Side-chain substitutions in a nanobody against a DUF4241 protein

The target was a DUF4241 domain-containing protein from Massilimicrobiota.

Target sequence: MNNIEKITKRDNVEYIGDIELDKECTVSDPCYNMETWCMCKLKDMLPGNYHCFIKKNNDGLVSTLYIYHEKYIREPKTMIDFVSVDSGQAGFYDSDYFIKTRGKDDEEWKWYKEICSLTYHSDSSELTGGTKDKKCCVSSSGDGDGSYPLFIHKNTKGQIVSACIQYL

Starting nanobody, numbered sequentially along the chain: QVQLVESGGGLVQPGGSLRLSCAASRSDSSGLVMGWYRQAPGKERESVASHGTRGNTYYADSVKGRFTISRDNAKNTVYLQMNSLKPEDTAVYYCTTYDRDTHRESWGQGTQVTVSS

In silico complex, binder last:
Amino acid sequence: MNNIEKITKRDNVEYIGDIELDKECTVSDPCYNMETWCMCKLKDMLPGNYHCFIKKNNDGLVSTLYIYHEKYIREPKTMIDFVSVDSGQAGFYDSDYFIKTRGKDDEEWKWYKEICSLTYHSDSSELTGGTKDKKCCVSSSGDGDGSYPLFIHKNTKGQIVSACIQYL
Amino acid sequence: QVQLVESGGGLVQPGGSLRLSCAASRSDSSGLVMGWYRQAPGKERESVASHGTRGNTYYADSVKGRFTISRDNAKNTVYLQMNSLKPEDTAVYYCTTYDRDTHRESWGQGTQVTVSS
């Protein structure tokens, strides 16, 4: 059983795609511009491919957004910071990608509107999550706006290999 | 790195209370997320409670309503008031910080809490 299958069965979660991260990952509501107090940064990521998952509760709300480096399955249980949410969604982004897309795109909100289509499917009225450009993953944030704990797990070299935002 | 000094652990009967303290060695701790982890024998460390830089708090489900985290910025100290203690709360409790500017965490040496009749 591959790691996607192991995690899906263990946690009863839905696989939503992969992203590629370098050493730094931004964790933020996509509505925030760069360098606000509302954003978190994870600096010591193990570079590589990450599998992304959501967990939904019995009401169909996303309760958790996870990322795991493709070689790791260890659940992130070390709480380090809080993620602020003002547009009912949050995500994990390669930090250089985020700077180039959300950090500088004030004029048309085109990228942000594309993100919103990943977290809410209007044709089914489903609150969910998805990935974009292999550089970001996002989900709706449980009951919506709020402040939510960010958890990580580090390997023995001190690199972050998994993380999650716990909404519910 | 921030040096952390914990105190307040000990032996207490079920239903009792303890207050843990953790003083940070730097003169301005306002940029730190400060909190508490615990590790029971044979188990992994788990987050217990955290106090964010803007006053937001997190509690593990197992301690909600019984534990209260608070912070005195003038003393660079975080407190964990533990009420209605249960044998399952027996663990070494570690004070932790996360510096949002440097993205570095620091850990204290831990203080033992034992809840036993």

All structures and binding outcomes described here were computed, not measured.

For the Arg54Pro variant, predicted binding deteriorated sharply from that of the starting nanobody, the first template. Arg54 in CDR2 had rested against target Trp37, whereas proline made no lasting contact. Binder Arg100 also lost its hydrogen bonds to the target backbone at Trp37 and Met39, so the disturbance apparently reached CDR3, despite new hydrogen bonds elsewhere.

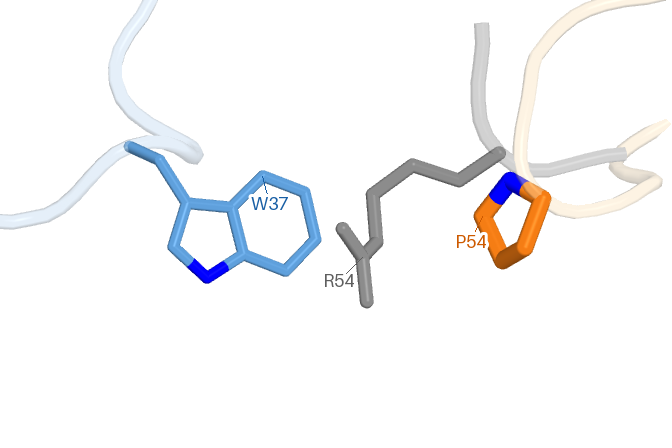
Arg54Pro beside target Trp37, with the old side chain gray, the new one orange and target residues blue. In every panel, a dashed line is a polar contact in that particular model; the text follows the consensus of the predictions, so the two can differ.

Gly52Ala and Tyr58Arg, both in CDR2, were together expected to weaken binding greatly. Tyr58 had covered target Met79, Phe82, Pro149 and Phe151, while Gly52 had grazed Phe82. Arginine probably suited that hydrophobic patch poorly, but the variant could not be placed reliably, and neither substitution was tested alone.

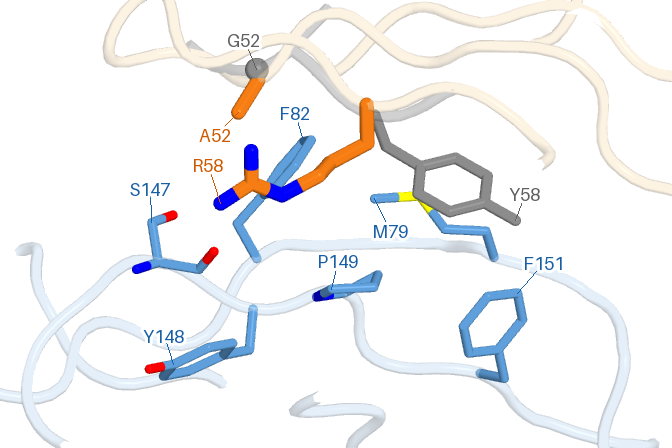
Gly52Ala and Tyr58Arg overlaid on the template's pose, near target Met79, Phe82, Pro149 and Phe151.

The variant with Asn56Gly in CDR2 and His103Gly in CDR3 showed greatly reduced predicted binding. Asn56 had lain against target Phe82 and hydrogen-bonded to Ser147; His103 had contacted target Lys41 and Lys43 and bonded to the Lys41 backbone. The glycines kept only glancing contacts, and binder Ser47 and Tyr98 lost hydrogen bonds too, suggesting a general loosening of the interface.

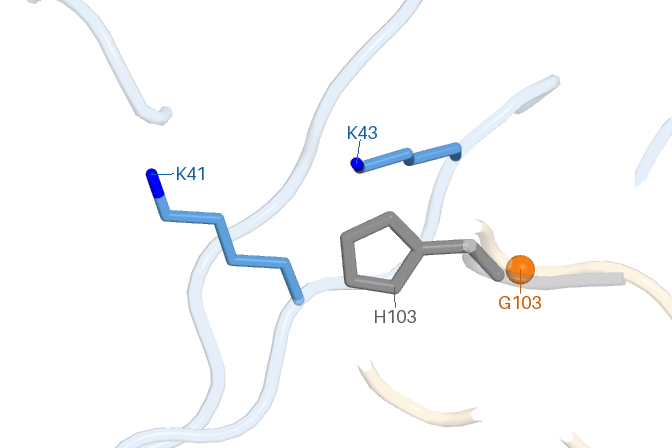
His103Gly beside target Lys41 and Lys43.

The Glu105Met variant's modelled binding paralleled that of the template, which was retained. This CDR3 position exchanged a salt bridge to target Lys154 for packing against target Thr78, while binder Tyr98 lost its bond to the target backbone. The new packing may have offset the polar losses.

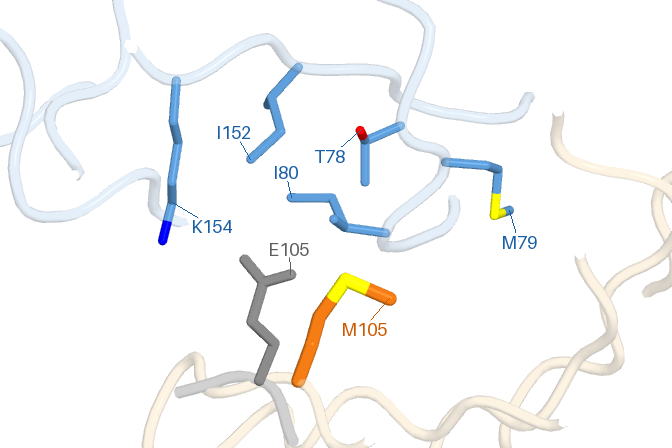
Glu105Met among target Thr78, Ile80 and Lys154.

For the Gly52Asn variant, predicted binding remained about the same. Asparagine settled against target Phe82, which glycine had hardly reached, and binder Ser47 and Asn56 added contacts. The position evidently had room for a side chain, but filling it brought no clear benefit, and glycine was kept.

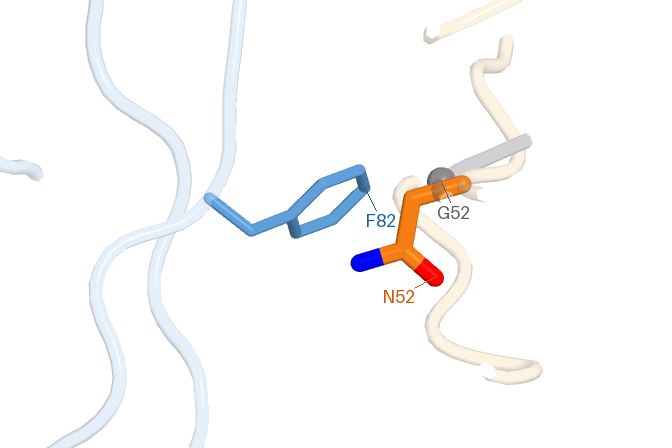
Gly52Asn beside target Phe82.

The expectation for Asn56Tyr with His103Gly was weaker binding. Tyrosine lay against target Phe82 and Ser147 without asparagine's hydrogen bond, and Gly103 again gave up histidine's hold on the two target lysines. The loss was smaller than when Asn56Gly accompanied His103Gly, suggesting that packing at binder position 56 had some value.

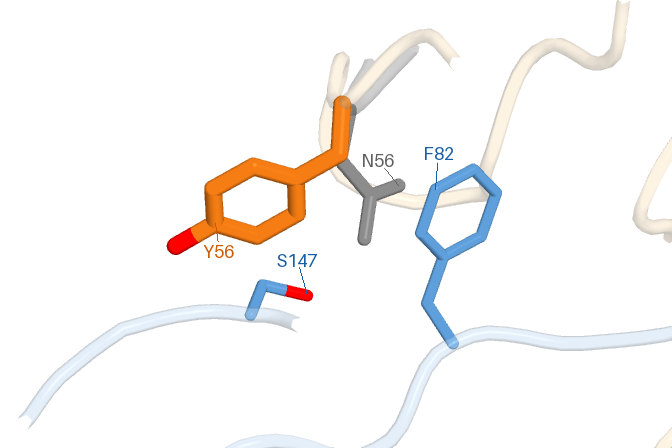
Asn56Tyr beside target Phe82 and Ser147.

The variant combining Ser50Lys in CDR2 with Arg100Leu in CDR3 showed far poorer predicted binding, and its placement was uncertain. Ser50 had sat against target Met79 and Phe82. Arg100 had formed a salt bridge with target Asp81 and hydrogen bonds to the backbone of Trp37 and Met39, none of which a leucine side chain can supply. That loss, a long charged lysine beside hydrophobic residues, or both could have been responsible.

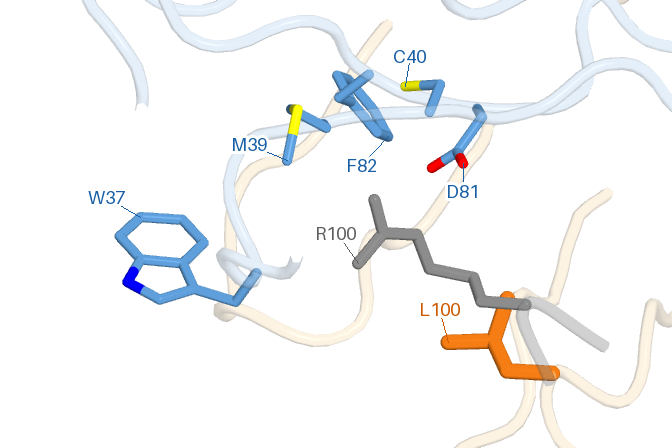
Arg100Leu overlaid on the template's pose, near target Trp37, Met39 and Asp81.

The Tyr58Trp variant outperformed the template in predicted binding and replaced it. Tryptophan met the same target residues as tyrosine, namely Met79, Phe82, Pro149 and Phe151, and its larger ring system probably covered this nonpolar strand surface more fully. Ser47 in the binder framework also gained a hydrogen bond to the backbone of target Lys77.

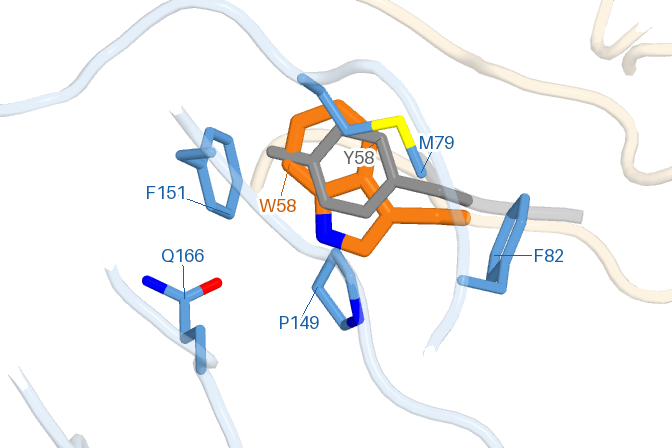
Tyr58Trp among target Met79, Phe82, Pro149 and Phe151.

For the variant carrying Asn56Lys and Tyr98Asp, computed binding fell steeply, and no dependable bound arrangement emerged. Tyr98 in CDR3 had packed against target Ile80 and Asp81 and bonded to the Lys41 backbone. Aspartate would remove that ring and bring like charges together near Asp81, although replacing binder Asn56 with lysine may also have contributed.

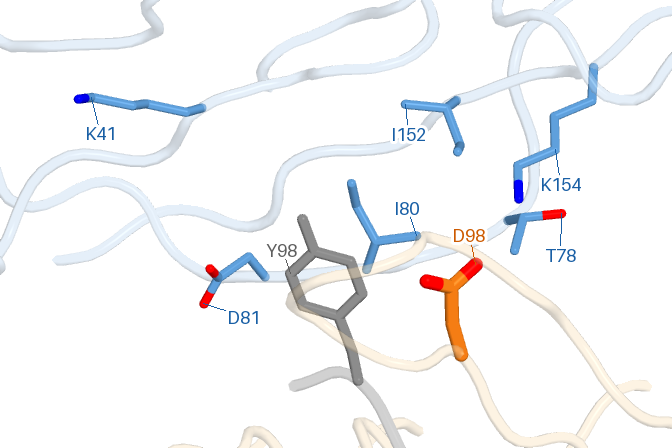
Tyr98Asp near target Lys41, Ile80 and Asp81.

Arg54Gly was expected to weaken binding. In this template the arginine only brushed target Trp37, and glycine had no persistent contact. So small a difference did not readily explain the result, though both glycine and proline had now fared worse than arginine here.

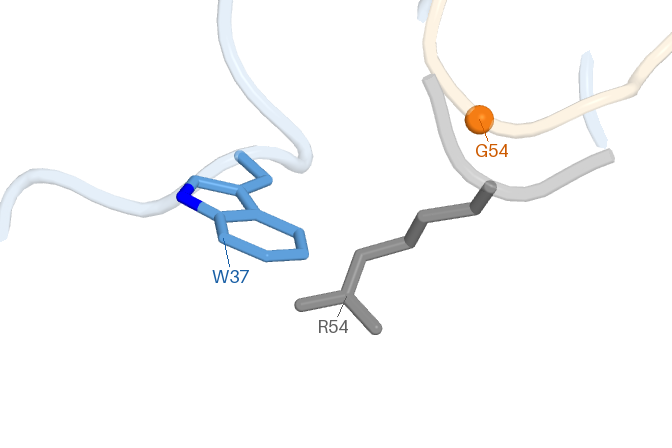
Arg54Gly beside target Trp37.

The variant with Ser50Leu and Asn56Leu showed much lower modelled binding. Leu50 retained target Met79 but traded Phe82 for Ile80, while Leu56 touched target Phe82 and Ser147 without a hydrogen bond. Extra hydrophobic bulk in CDR2 was thus apparently not enough in itself, but the loss could not be assigned to either leucine.

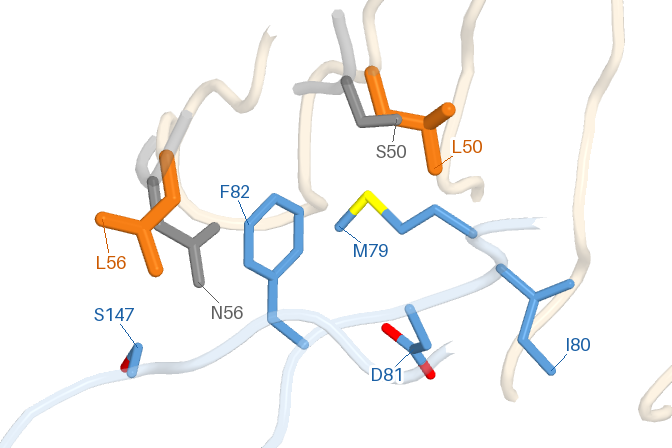
Ser50Leu and Asn56Leu near target Met79, Ile80, Phe82 and Ser147.

With Thr57Tyr and His103Tyr, predicted binding roughly matched the template, and neither substitution was adopted. Position 57 in CDR2 remained at the fringe of target Phe82. Tyr103 preserved the packing against target Lys41 and Lys43 but lost the backbone hydrogen bond, hinting that a ring mattered more here than that bond.

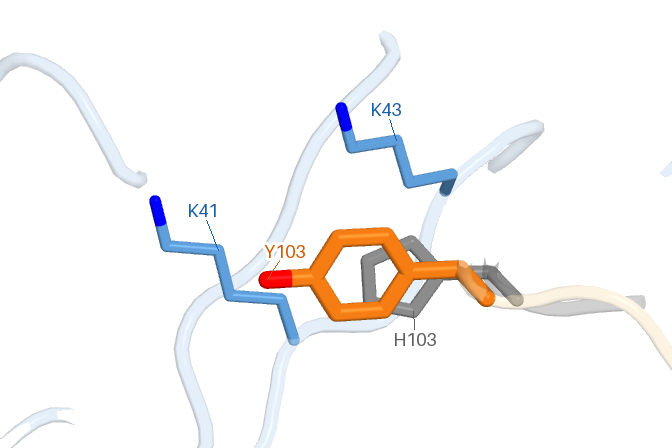
His103Tyr beside target Lys41 and Lys43.

For the Arg100Phe variant, predicted binding deteriorated severely, and the nanobody could not be positioned with confidence. Phenylalanine offered neither the charge to pair with target Asp81 nor side-chain donors for the backbone of Trp37 and Met39. As a single substitution, it pointed to arginine's polar network as an anchor of the interface.

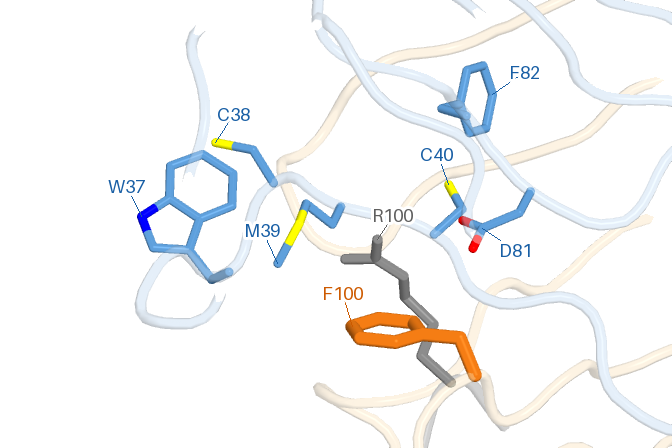
Arg100Phe overlaid on the template's pose, near target Trp37, Met39 and Asp81.

The prediction for Asn56Arg was a large weakening of binding. Arginine lay against target Phe82 and Ser147 but lacked the hydrogen bond to the serine. Tyrosine had lost that bond too, in a variant that suffered less, so arginine's length or positive charge may have imposed a further cost.

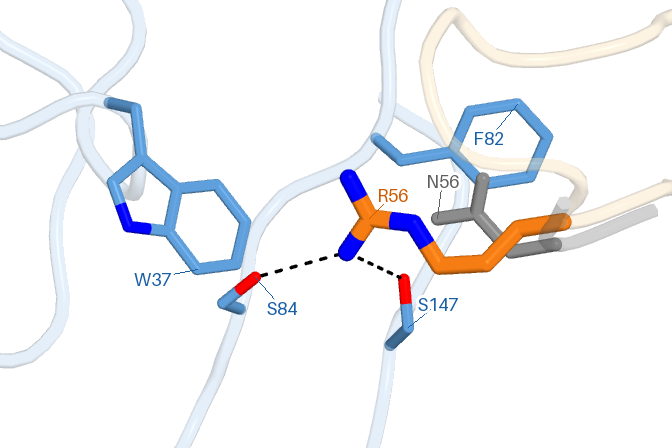
Asn56Arg among target Trp37, Phe82, Ser84 and Ser147.

The His103Trp variant showed improved predicted binding and became the template, with Trp58 retained. Tryptophan gave up histidine's hydrogen bond but extended the packing from target Lys41 and Lys43 to Cys40. Neighboring binder Arg104 gained a salt bridge with target Asp44, while binder Ser47 lost its bond to target Lys77. The broader ring and the new charge pair plausibly outweighed the lost bonds.

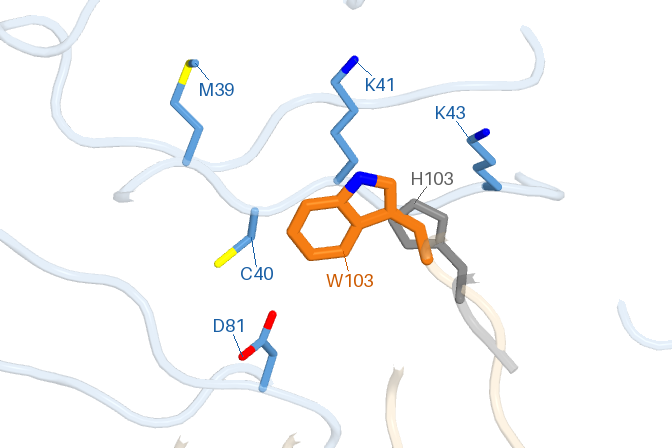
His103Trp beside target Cys40, Lys41 and Lys43.

The variant with Gly31Tyr and Asn56Glu surpassed the template in modelled binding, and both substitutions were carried forward. Position 31 in CDR1 had no stable target contact before or after. Glu56 stayed against target Phe82 but lost the bond to Ser147, so the contacts did not explain the gain. A preference for negative over positive charge at position 56 would fit the earlier variants, but glutamate was never tested alone.

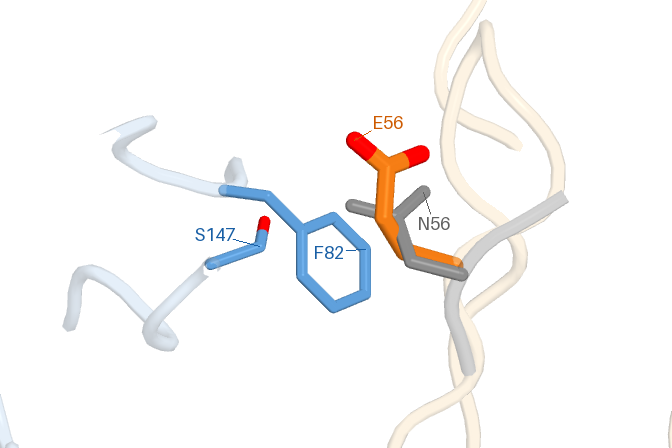
Asn56Glu beside target Phe82 and Ser147.

For the Ser50Asn variant, predicted binding was essentially unchanged, and serine stayed. Asparagine preserved the contacts with target Met79 and Phe82 and added a hydrogen bond to the Met79 backbone. That bond may only have repaid the cost of removing water from the amide.

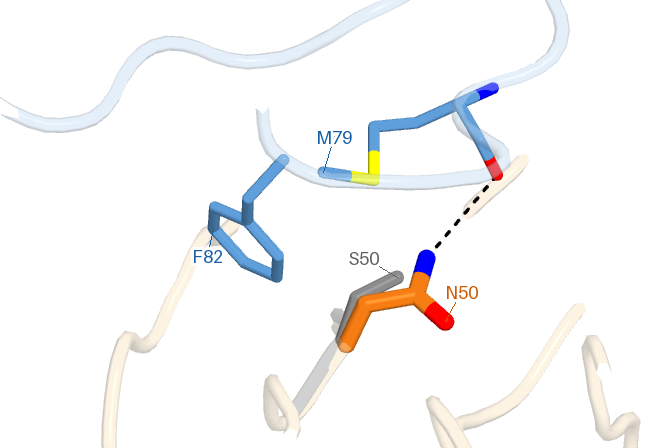
Ser50Asn beside target Met79 and Phe82.

Arg100Ser with Arg104Gly was expected to weaken binding substantially. Ser100 scarcely reached target Asp81, losing the salt bridge and both backbone hydrogen bonds, and Gly104 lost the salt bridge to target Asp44. Binder Trp103 also lost its contact with target Cys40. New hydrogen bonds from binder Arg54 and Thr102 apparently could not compensate for removing both CDR3 charges.

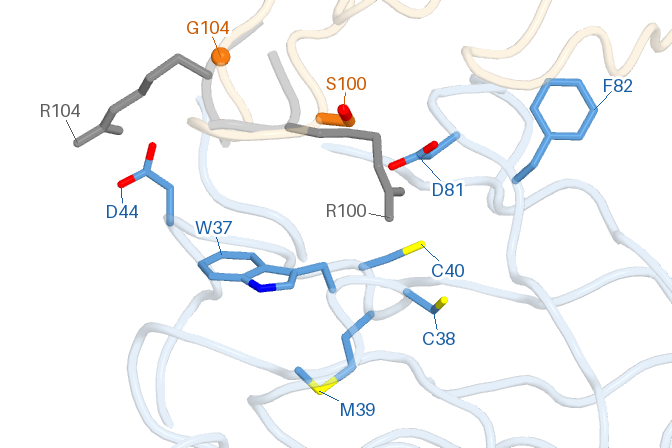
Arg100Ser and Arg104Gly near target Trp37, Met39, Asp44 and Asp81.

The best design overall carried Gly31Tyr, Asn56Glu, Tyr58Trp and His103Trp. It was predicted to bind far better than the starting nanobody, and its interface was modelled with confidence.

Final sequence: QVQLVESGGGLVQPGGSLRLSCAASRSDSSYLVMGWYRQAPGKERESVASHGTRGETWYADSVKGRFTISRDNAKNTVYLQMNSLKPEDTAVYYCTTYDRDTWRESWGQGTQVTVSS

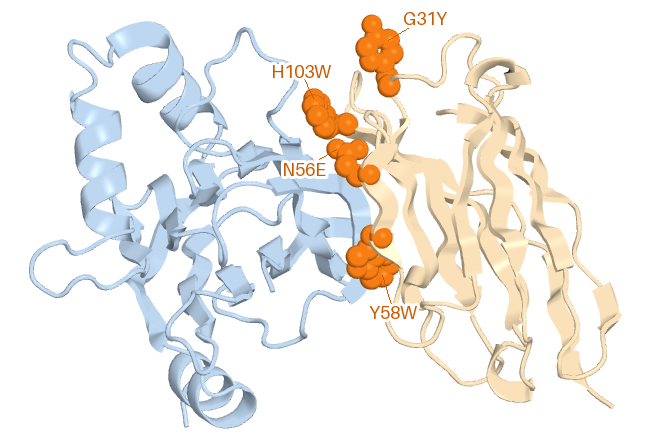
The whole final complex, with the target pale blue, the binder pale orange and side chains that differ from the start as orange spheres.

Against this target, the predictions favored large aromatic side chains at two binder positions: Trp58 over target Met79, Phe82, Pro149 and Phe151, and Trp103 against target Cys40, Lys41 and Lys43. They strongly favored keeping binder Arg100, which joined target Asp81 to the backbone of Trp37 and Met39. Binder Tyr98 and Arg54 supplied further packing, and salt bridges ran from binder Glu44, Arg104 and Glu105 to target Arg74, Asp44 and Lys154, respectively, although methionine served about as well at 105. A small polar residue suited binder position 50, and glutamate was favored at 56, at least alongside Tyr31.

The predictions argued against uncharged replacements for binder Arg100, proline or glycine at 54, and arginine at 56. With less certainty, because these came only in pairs, they also disfavored glycine at 103, lysine or leucine at 50, and charged residues in place of the aromatic rings at 58 and 98.